The target is the putative pterin-4-alpha-carbinolamine dehydratase of Rickettsia canadensis.

Target sequence: MTVLSEKKCIPCEGGVPPLEKKEIDKLLAELQNEWQVNELGHLYKKYKFPNFVKALDFANKIAAIAEQEVHHPNLNISWGVCNVEIWTHKINGLTENDFILAAKIESKI

Starting binder: HHVRESEEEGGDGLTLTLTLPLIDDPAYKRENARAYLRWRRRIYDRALADPKFNSITIQPADEIDEQGRPTRRFTATLERLQ

In silico complex, binder last:
């Protein structure tokens, strides 16, 4: 069984159905680390920091990961907070790629 | 084939955009990576240079250009919240 963080994101060509709740719950359990699915159905985590500069440093640190996977999160940075939101835009839902990205972020911070 | 960048100042903030061609070719992927990371560094530098900015949103969007080619557009909005 391959750990999520060791997998590679596969480009979504469209037409791929979103993950169903059962699969999402399984992947959330594997991912852990306080990731959740928000009211929009997107993978979400709030990271907390001592100040704005530290939150900004974190957001910048994950840029290389997102580019390597060619899968980029939605980011909101404010004082002491970096909100990370991940979903597959083409299907407006979740795929395994979203969980792979979250796992890679966790493994490298 | 063109990486495009723009910058727009408004009353309450600054908007920076980056548009990358999504072409499945290693040379384009390498250039995209450099452009994205350079663009992210510019946002970081602008945010640190002006302490008035204290809220930043970075949002990707997949789009189609005028010639029907797939692109990924990033919008960074730097805002001052009082």
């Amino acid at each position: 069984m391959t750990v999520l963080s060791e997998k590679k994101c596969i480009p979504c060509e469209g037409g791929v159905p979103p993950l169903e709740k059962k699969e999402i719950d399984k992947l959330l359990a594997e991912l852990q680390n306080e990731w959740q699915v928000n009211e929009l159905g997107h993978l979400y985590k709030k990271y907390k920091f001592p100040n704005f500069v530290k939150a900004l440093d974190f957001a910048n640190k994950i840029a290389a990961i997102a580019e390597q996977e060619v899968h980029h999160p939605n980011l909101n940075i404010s004082w002491g907070v970096c909100n990370v939101e991940i979903w597959t835009h083409k299907i407006n839902g979740l795929t395994e790629n979203d969980f792979i990205l979250a796992a890679k972020i966790e493994s490298k911070i | 084939h063109h990486v495009r960048e723009s910058e727009e100042e408004g009353g309450d903030g600054l908007t920076l955009t980056l548009t990358l061609p999504l072409i499945d070719d290693p040379a384009y992927k390498r250039e995209n990576a450099r452009a994205y990371l350079r663009w992210r560094r510019r946002i970081y530098d602008r945010a640190l240079a002006d302490p008035k900015f204290n809220s930043i949103t970075i949002q990707p969007a997949d789009e189609i250009d005028e010639q029907g080619r797939p692109t990924r557009r990033f919008t960074a909005t730097l805002e001052r919240l009082q």

All structures and outcomes here are computed; none of these binders has been made or measured.

## Design 1

Problem: What does N32Y/Y36V, in the binder's first helix, do to the starting complex?

Solution: It is predicted to destabilize the complex, with some doubt. Binder Tyr32 gains a hydrogen bond to target Glu67, but the small Val36 loses tyrosine's packing against target Ala63, Glu67 and His72.

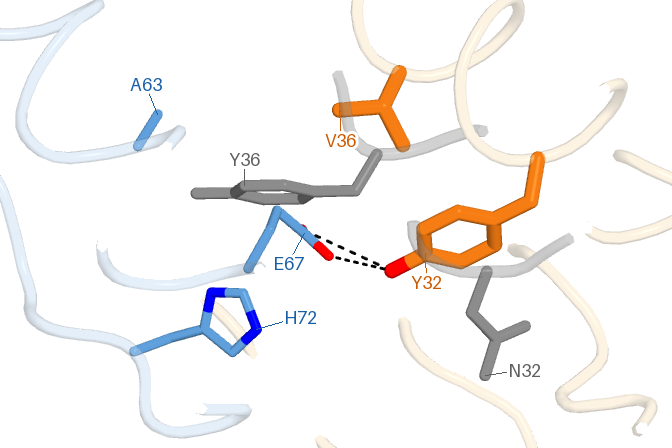
N32Y/Y36V near target Ala63, Glu67 and His72, with old side chains gray, new ones orange and target residues blue. Only one of the repeated predictions is pictured each time, with dashes for its possible hydrogen bonds; some don't hold up in repeat predictions, and the text doesn't count them.

## Design 2

Problem: How does P60L, in the binder's third strand, compare with the start?

Solution: The complex is predicted to be greatly destabilized. Proline rests against target His72, Pro73 and Asn74; leucine trades the last two for His89. Binder Tyr36 also loses packing, suggesting a disturbance that spreads to the helix.

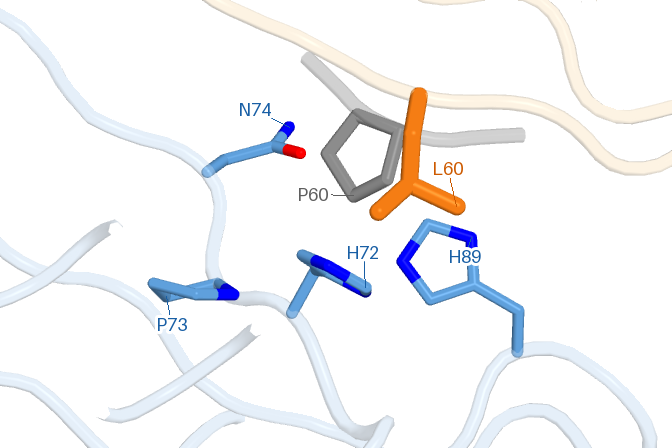
P60L beside target His72, Pro73, Asn74 and His89.

## Design 3

Problem: What happens with N32Y alone?

Solution: The prediction is a probable destabilization. Unlike asparagine, tyrosine hydrogen-bonds to target Glu67, but binder Ala33 loses that residue, and binder Tyr36 and Leu37 lose packing on target Ala63. The new bond may come at the expense of the helix's fit.

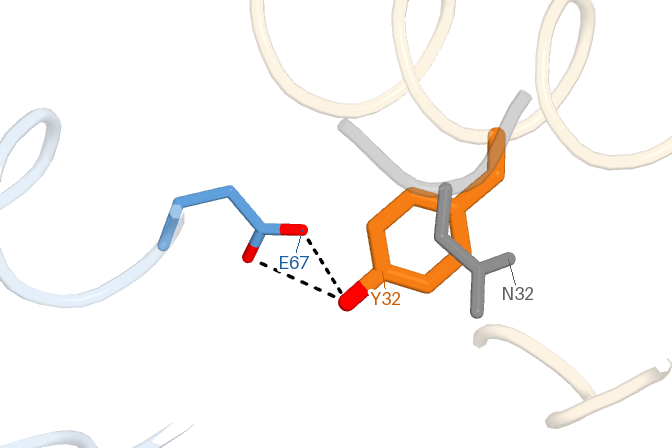
N32Y with target Glu67.

## Design 4

Problem: Farther along the binder's helix, what does Y44R do?

Solution: It is predicted to stabilize the complex and gives the best design so far. Arginine keeps tyrosine's contact with target Leu56 and replaces a hydrogen bond to target Asp57 with a salt bridge. A long stem with a positive tip plausibly suits these hydrophobic and acidic neighbors.

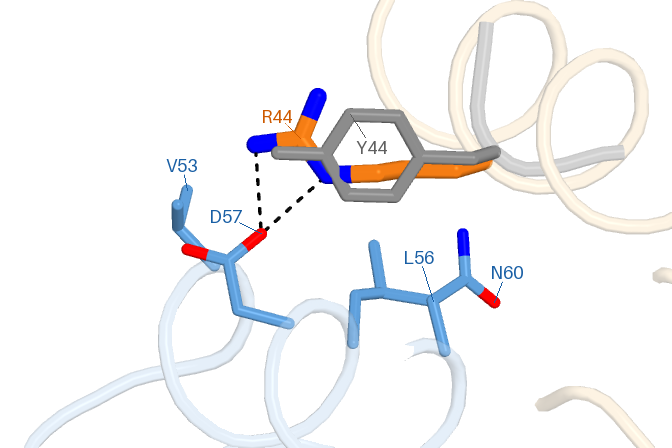
Y44R among target Val53, Leu56, Asp57 and Asn60.

## Design 5

Problem: With Y44R kept, how does Q59E/D62E in the third strand fare?

Solution: The pair is predicted to destabilize the complex. Binder Glu59 still meets target Asn74, and binder Glu62 gains a salt bridge to target Lys90. However, binder Arg72 loses its hydrogen bonds to target Val70 and His72, which may outweigh the gain.

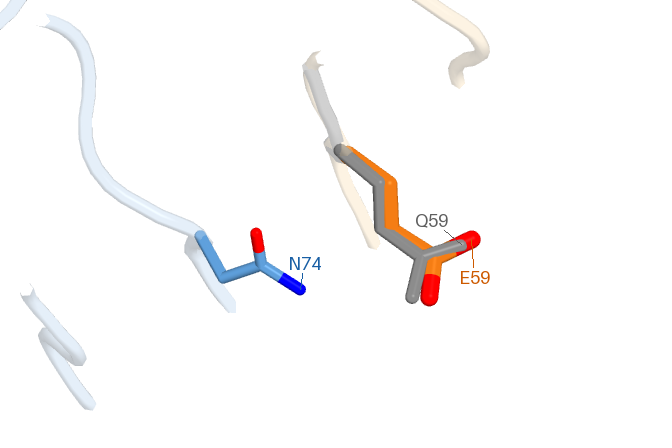
Q59E beside target Asn74.

## Design 6

Problem: What follows from I58T in the same strand?

Solution: A destabilized complex is predicted. The backbone hydrogen bond to target Leu75 survives, but the smaller, polar threonine loses isoleucine's packing there. Binder Arg40 also loses hydrogen bonds, so the cost may extend beyond the strand.

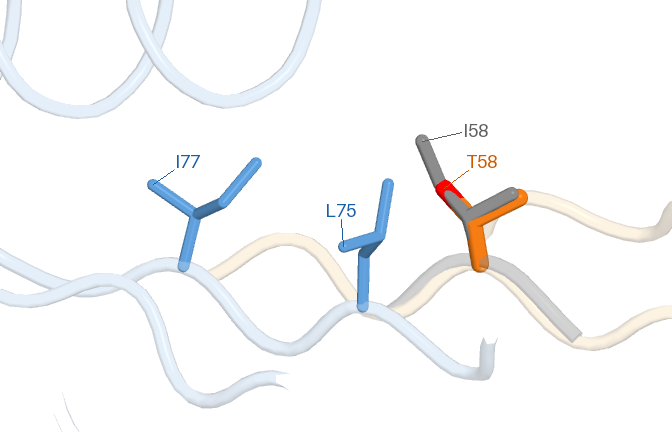
I58T near target Leu75 and Ile77.

## Design 7

Problem: What if helix and strand change together, in R40M/I56V?

Solution: This is predicted to stabilize the complex, and both mutations join Y44R in the best design so far. Binder Met40 gives up arginine's hydrogen bonds and lies against target Ala59 and Ala63, a surface that may suit a flexible nonpolar chain. Binder Val56 keeps the backbone pairing with target Ile77 but loses isoleucine's contacts with target Phe52 and Leu56. Neither mutation can be credited alone.

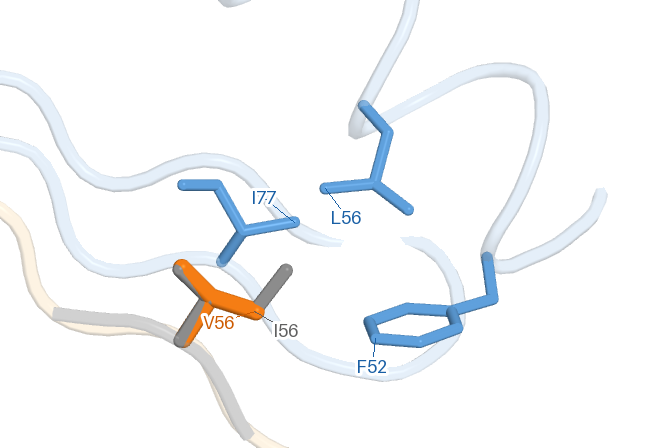
I56V with target Phe52, Leu56 and Ile77.

## Design 8

Problem: How does this updated binder respond to P60I?

Solution: Predicted stability is about the same. Isoleucine keeps proline's contacts with target His72 and Pro73, adds target His89 and makes a backbone hydrogen bond to target Asn74. It may fit better than leucine, although the surrounding binder also differs.

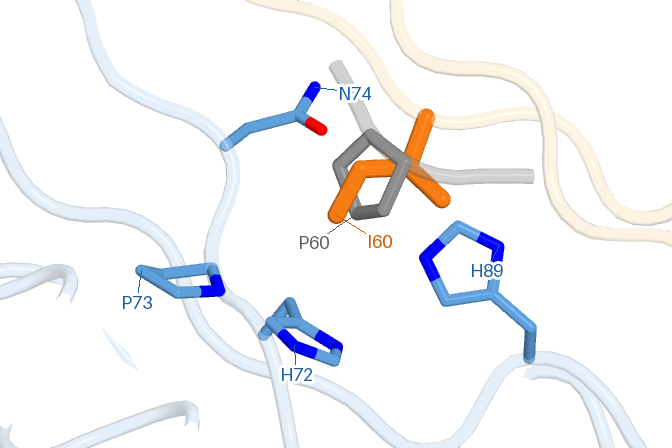
P60I beside target His72, Pro73, Asn74 and His89.

## Design 9

Problem: What comes of enlarging a helix residue and a strand residue with A47I/S55V?

Solution: These mutations are predicted to destabilize the complex. Binder Ile47 reaches target Leu56 as well as Phe52, but binder Leu48 loses target Val53 and Leu56, perhaps through crowding. Binder Val55, like serine, only grazes the target.

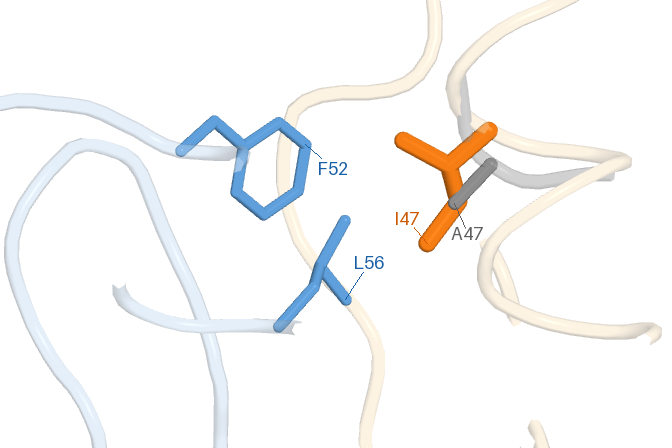
A47I near target Phe52 and Leu56.

## Design 10

Problem: How does S55Q/D62Y, both in the third strand, affect the complex?

Solution: Little change in stability is predicted. Binder Gln55 stays peripheral. Binder Tyr62 gains packing on target His89 while binder Arg72 loses its hydrogen bonds, possibly an even trade.

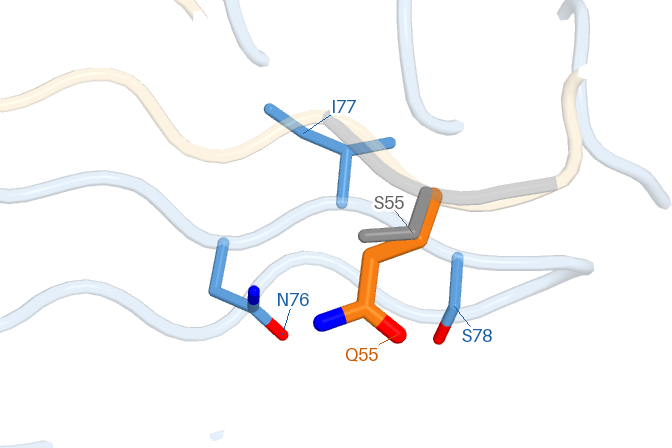
S55Q with target Asn76, Ile77 and Ser78.

## Design 11

Problem: What does M40Y/S55M, in helix and strand, do?

Solution: It is predicted to destabilize the complex severely. Binder Tyr40 hydrogen-bonds to the backbone of target Leu56 and packs on target Ala59 and Asn60, but abandons Ala63, which both methionine and arginine touch. Binder Met55 makes little contact. The rigid ring may fit poorly, though its effect is not isolated.

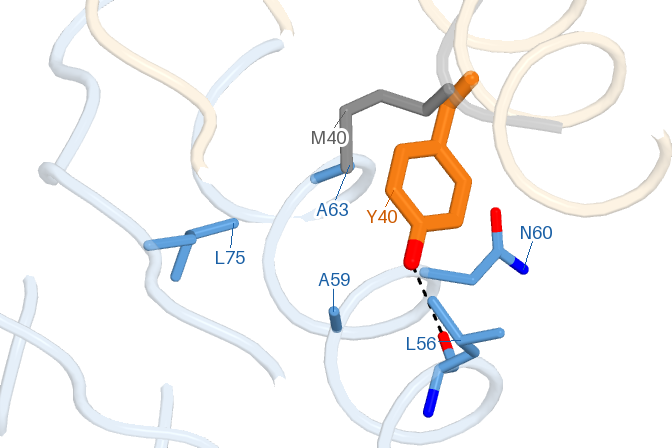
M40Y among target Leu56, Ala59, Asn60 and Ala63.

## Design 12

Problem: What is the effect of Q59T/T77I, in the third and fourth strands?

Solution: The complex is predicted to be about as stable as before. The shorter binder Thr59 only brushes target Asn74, and binder position 77 has no lasting target contact with either side chain.

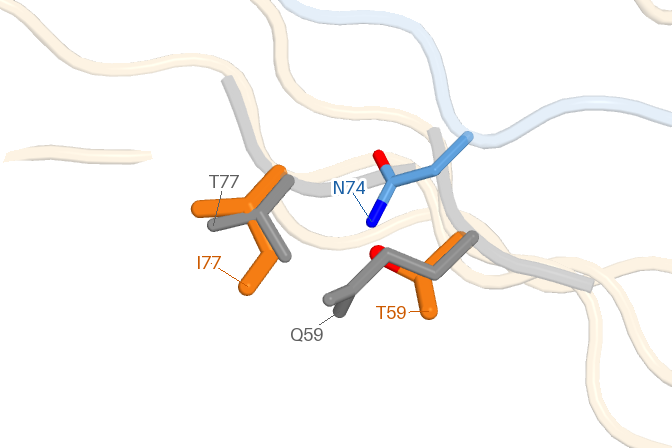
Q59T/T77I with target Asn74.

## Design 13

Problem: What happens when R44Y/Q59K returns tyrosine to the helix and puts lysine in the strand?

Solution: The change is predicted to destabilize the complex. Binder Lys59 preserves the contact with target Asn74, while binder Tyr44 exchanges the salt bridge to target Asp57 for a hydrogen bond. Together with design 4, this suggests the charge pairing matters.

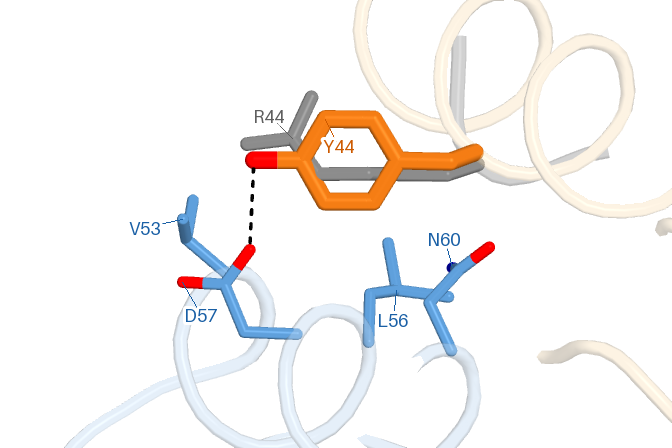
R44Y among target Val53, Leu56, Asp57 and Asn60.

## Design 14

Problem: How does P60S/R72Y, across the third and fourth strands, fare?

Solution: Predicted stability is essentially unchanged. Binder Ser60 retains little of proline's packing, and binder Tyr72 leans on target His72 in place of arginine's hydrogen bonds. Binder Ile58 regains packing on target Leu75, but the contacts do not clearly explain the tolerance.

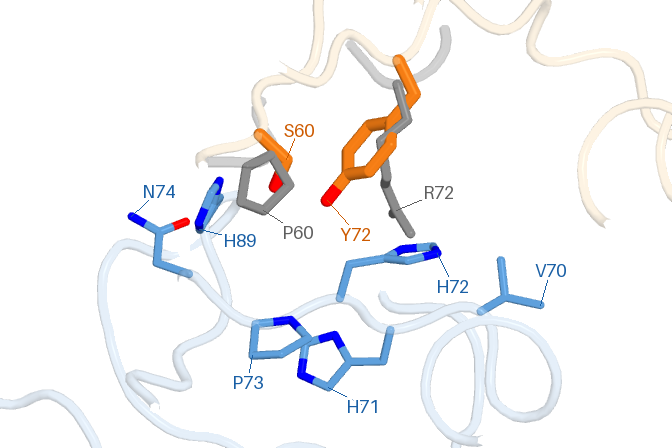
P60S/R72Y near target Val70, His72, Pro73 and Asn74.

## Design 15

Problem: What results from A47W/R72F, which puts aromatic rings in the helix and fourth strand?

Solution: A large destabilization is predicted. Binder Ala47 and Arg72 contact target Phe52 and His72, respectively, but the mutated binder cannot be placed reliably, so its contacts offer no explanation.

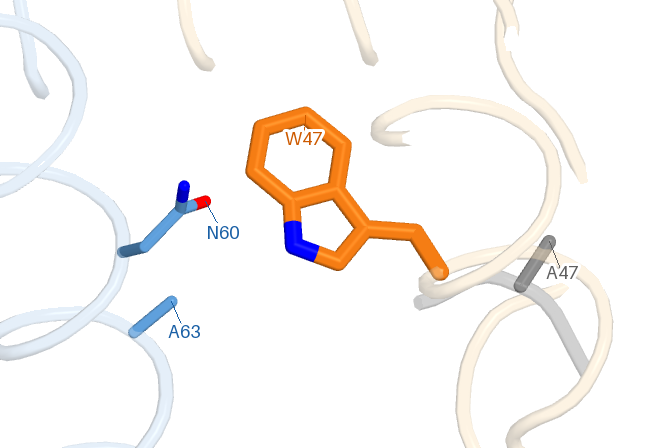
A47W near target Asn60 and Ala63, with the old binder laid onto the new pose.

## Design 16

Problem: What do the loop mutations G11P/L22M do?

Solution: They are predicted to stabilize the complex slightly and are carried forward. Binder Pro11, like glycine, has no steady target contact, and binder Met22 newly skims target Val70. Proline might stiffen its loop; the contacts explain little.

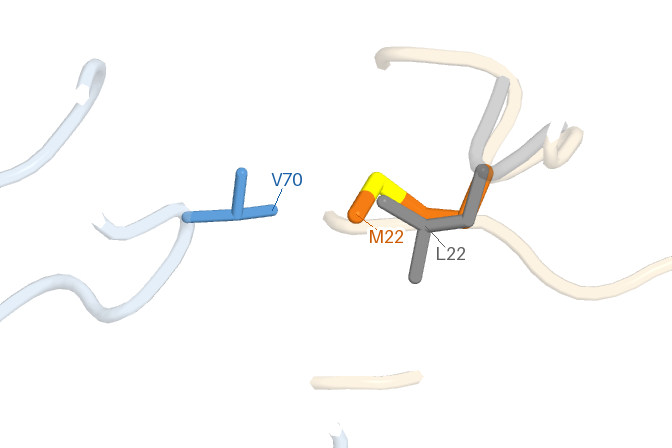
L22M beside target Val70.

## Design 17

Problem: How does the helix mutation K29M compare with the best design so far?

Solution: It is predicted to leave stability about the same. Lysine scarcely reaches target Glu67, and methionine adds only a glancing contact with target Val70, consistent with a position at the rim.

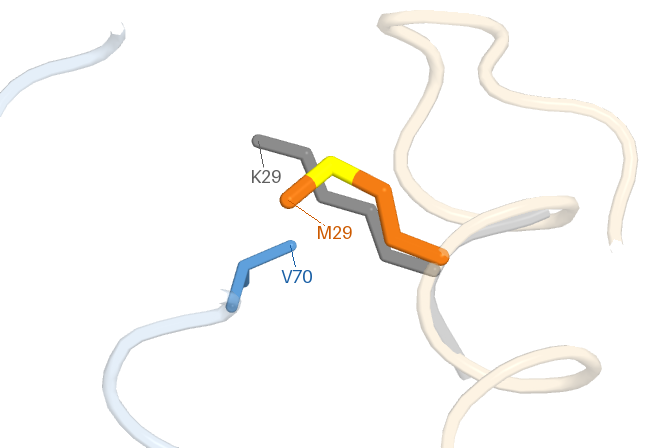
K29M near target Val70.

## What the target wants

The best overall is design 16, G11P/L22M/R40M/Y44R/I56V. Its interface is confidently modelled, and its complex is predicted to be far more stable than the starting one.

Final binder: HHVRESEEEGPDGLTLTLTLPMIDDPAYKRENARAYLRWMRRIRDRALADPKFNSVTIQPADEIDEQGRPTRRFTATLERLQ

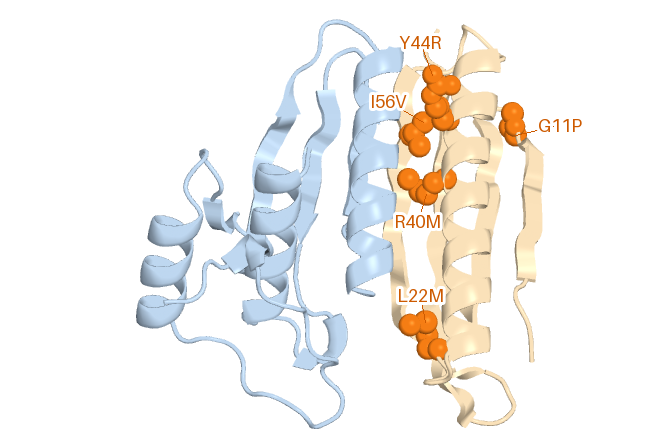
The final complex, with the target pale blue, the binder pale orange and side chains that differ from the start as orange spheres.

The predictions favor a binder helix laid against the target's helix. Binder Ala33, Tyr36 and Leu37 cover the region around target Ala63 and Glu67, joined by a flexible, nonpolar Met40, which is favored in combination with Val56. Binder position 44 has the clearest preference: arginine over tyrosine, opposite target Asp57. The binder's small Ala47 and aliphatic Leu48 cover the hydrophobic patch of target Phe52, Val53 and Leu56.

They also favor a strand that pairs its backbone with target Leu75 and Ile77 through the branched, nonpolar binder residues Ile58 and Val56, with binder Thr57 hydrogen-bonding to target Asn76. Binder Pro60, Arg72 and Phe74 surround target His72, although P60I and P60S/R72Y are tolerated.

The predictions disfavor P60L, I58T and probably N32Y. Designs with tyrosine at binder position 40 or more bulk at 47 also fare poorly, though each carries a second mutation. An added hydrogen bond or salt bridge is no assurance of a predicted gain when existing contacts are lost alongside it.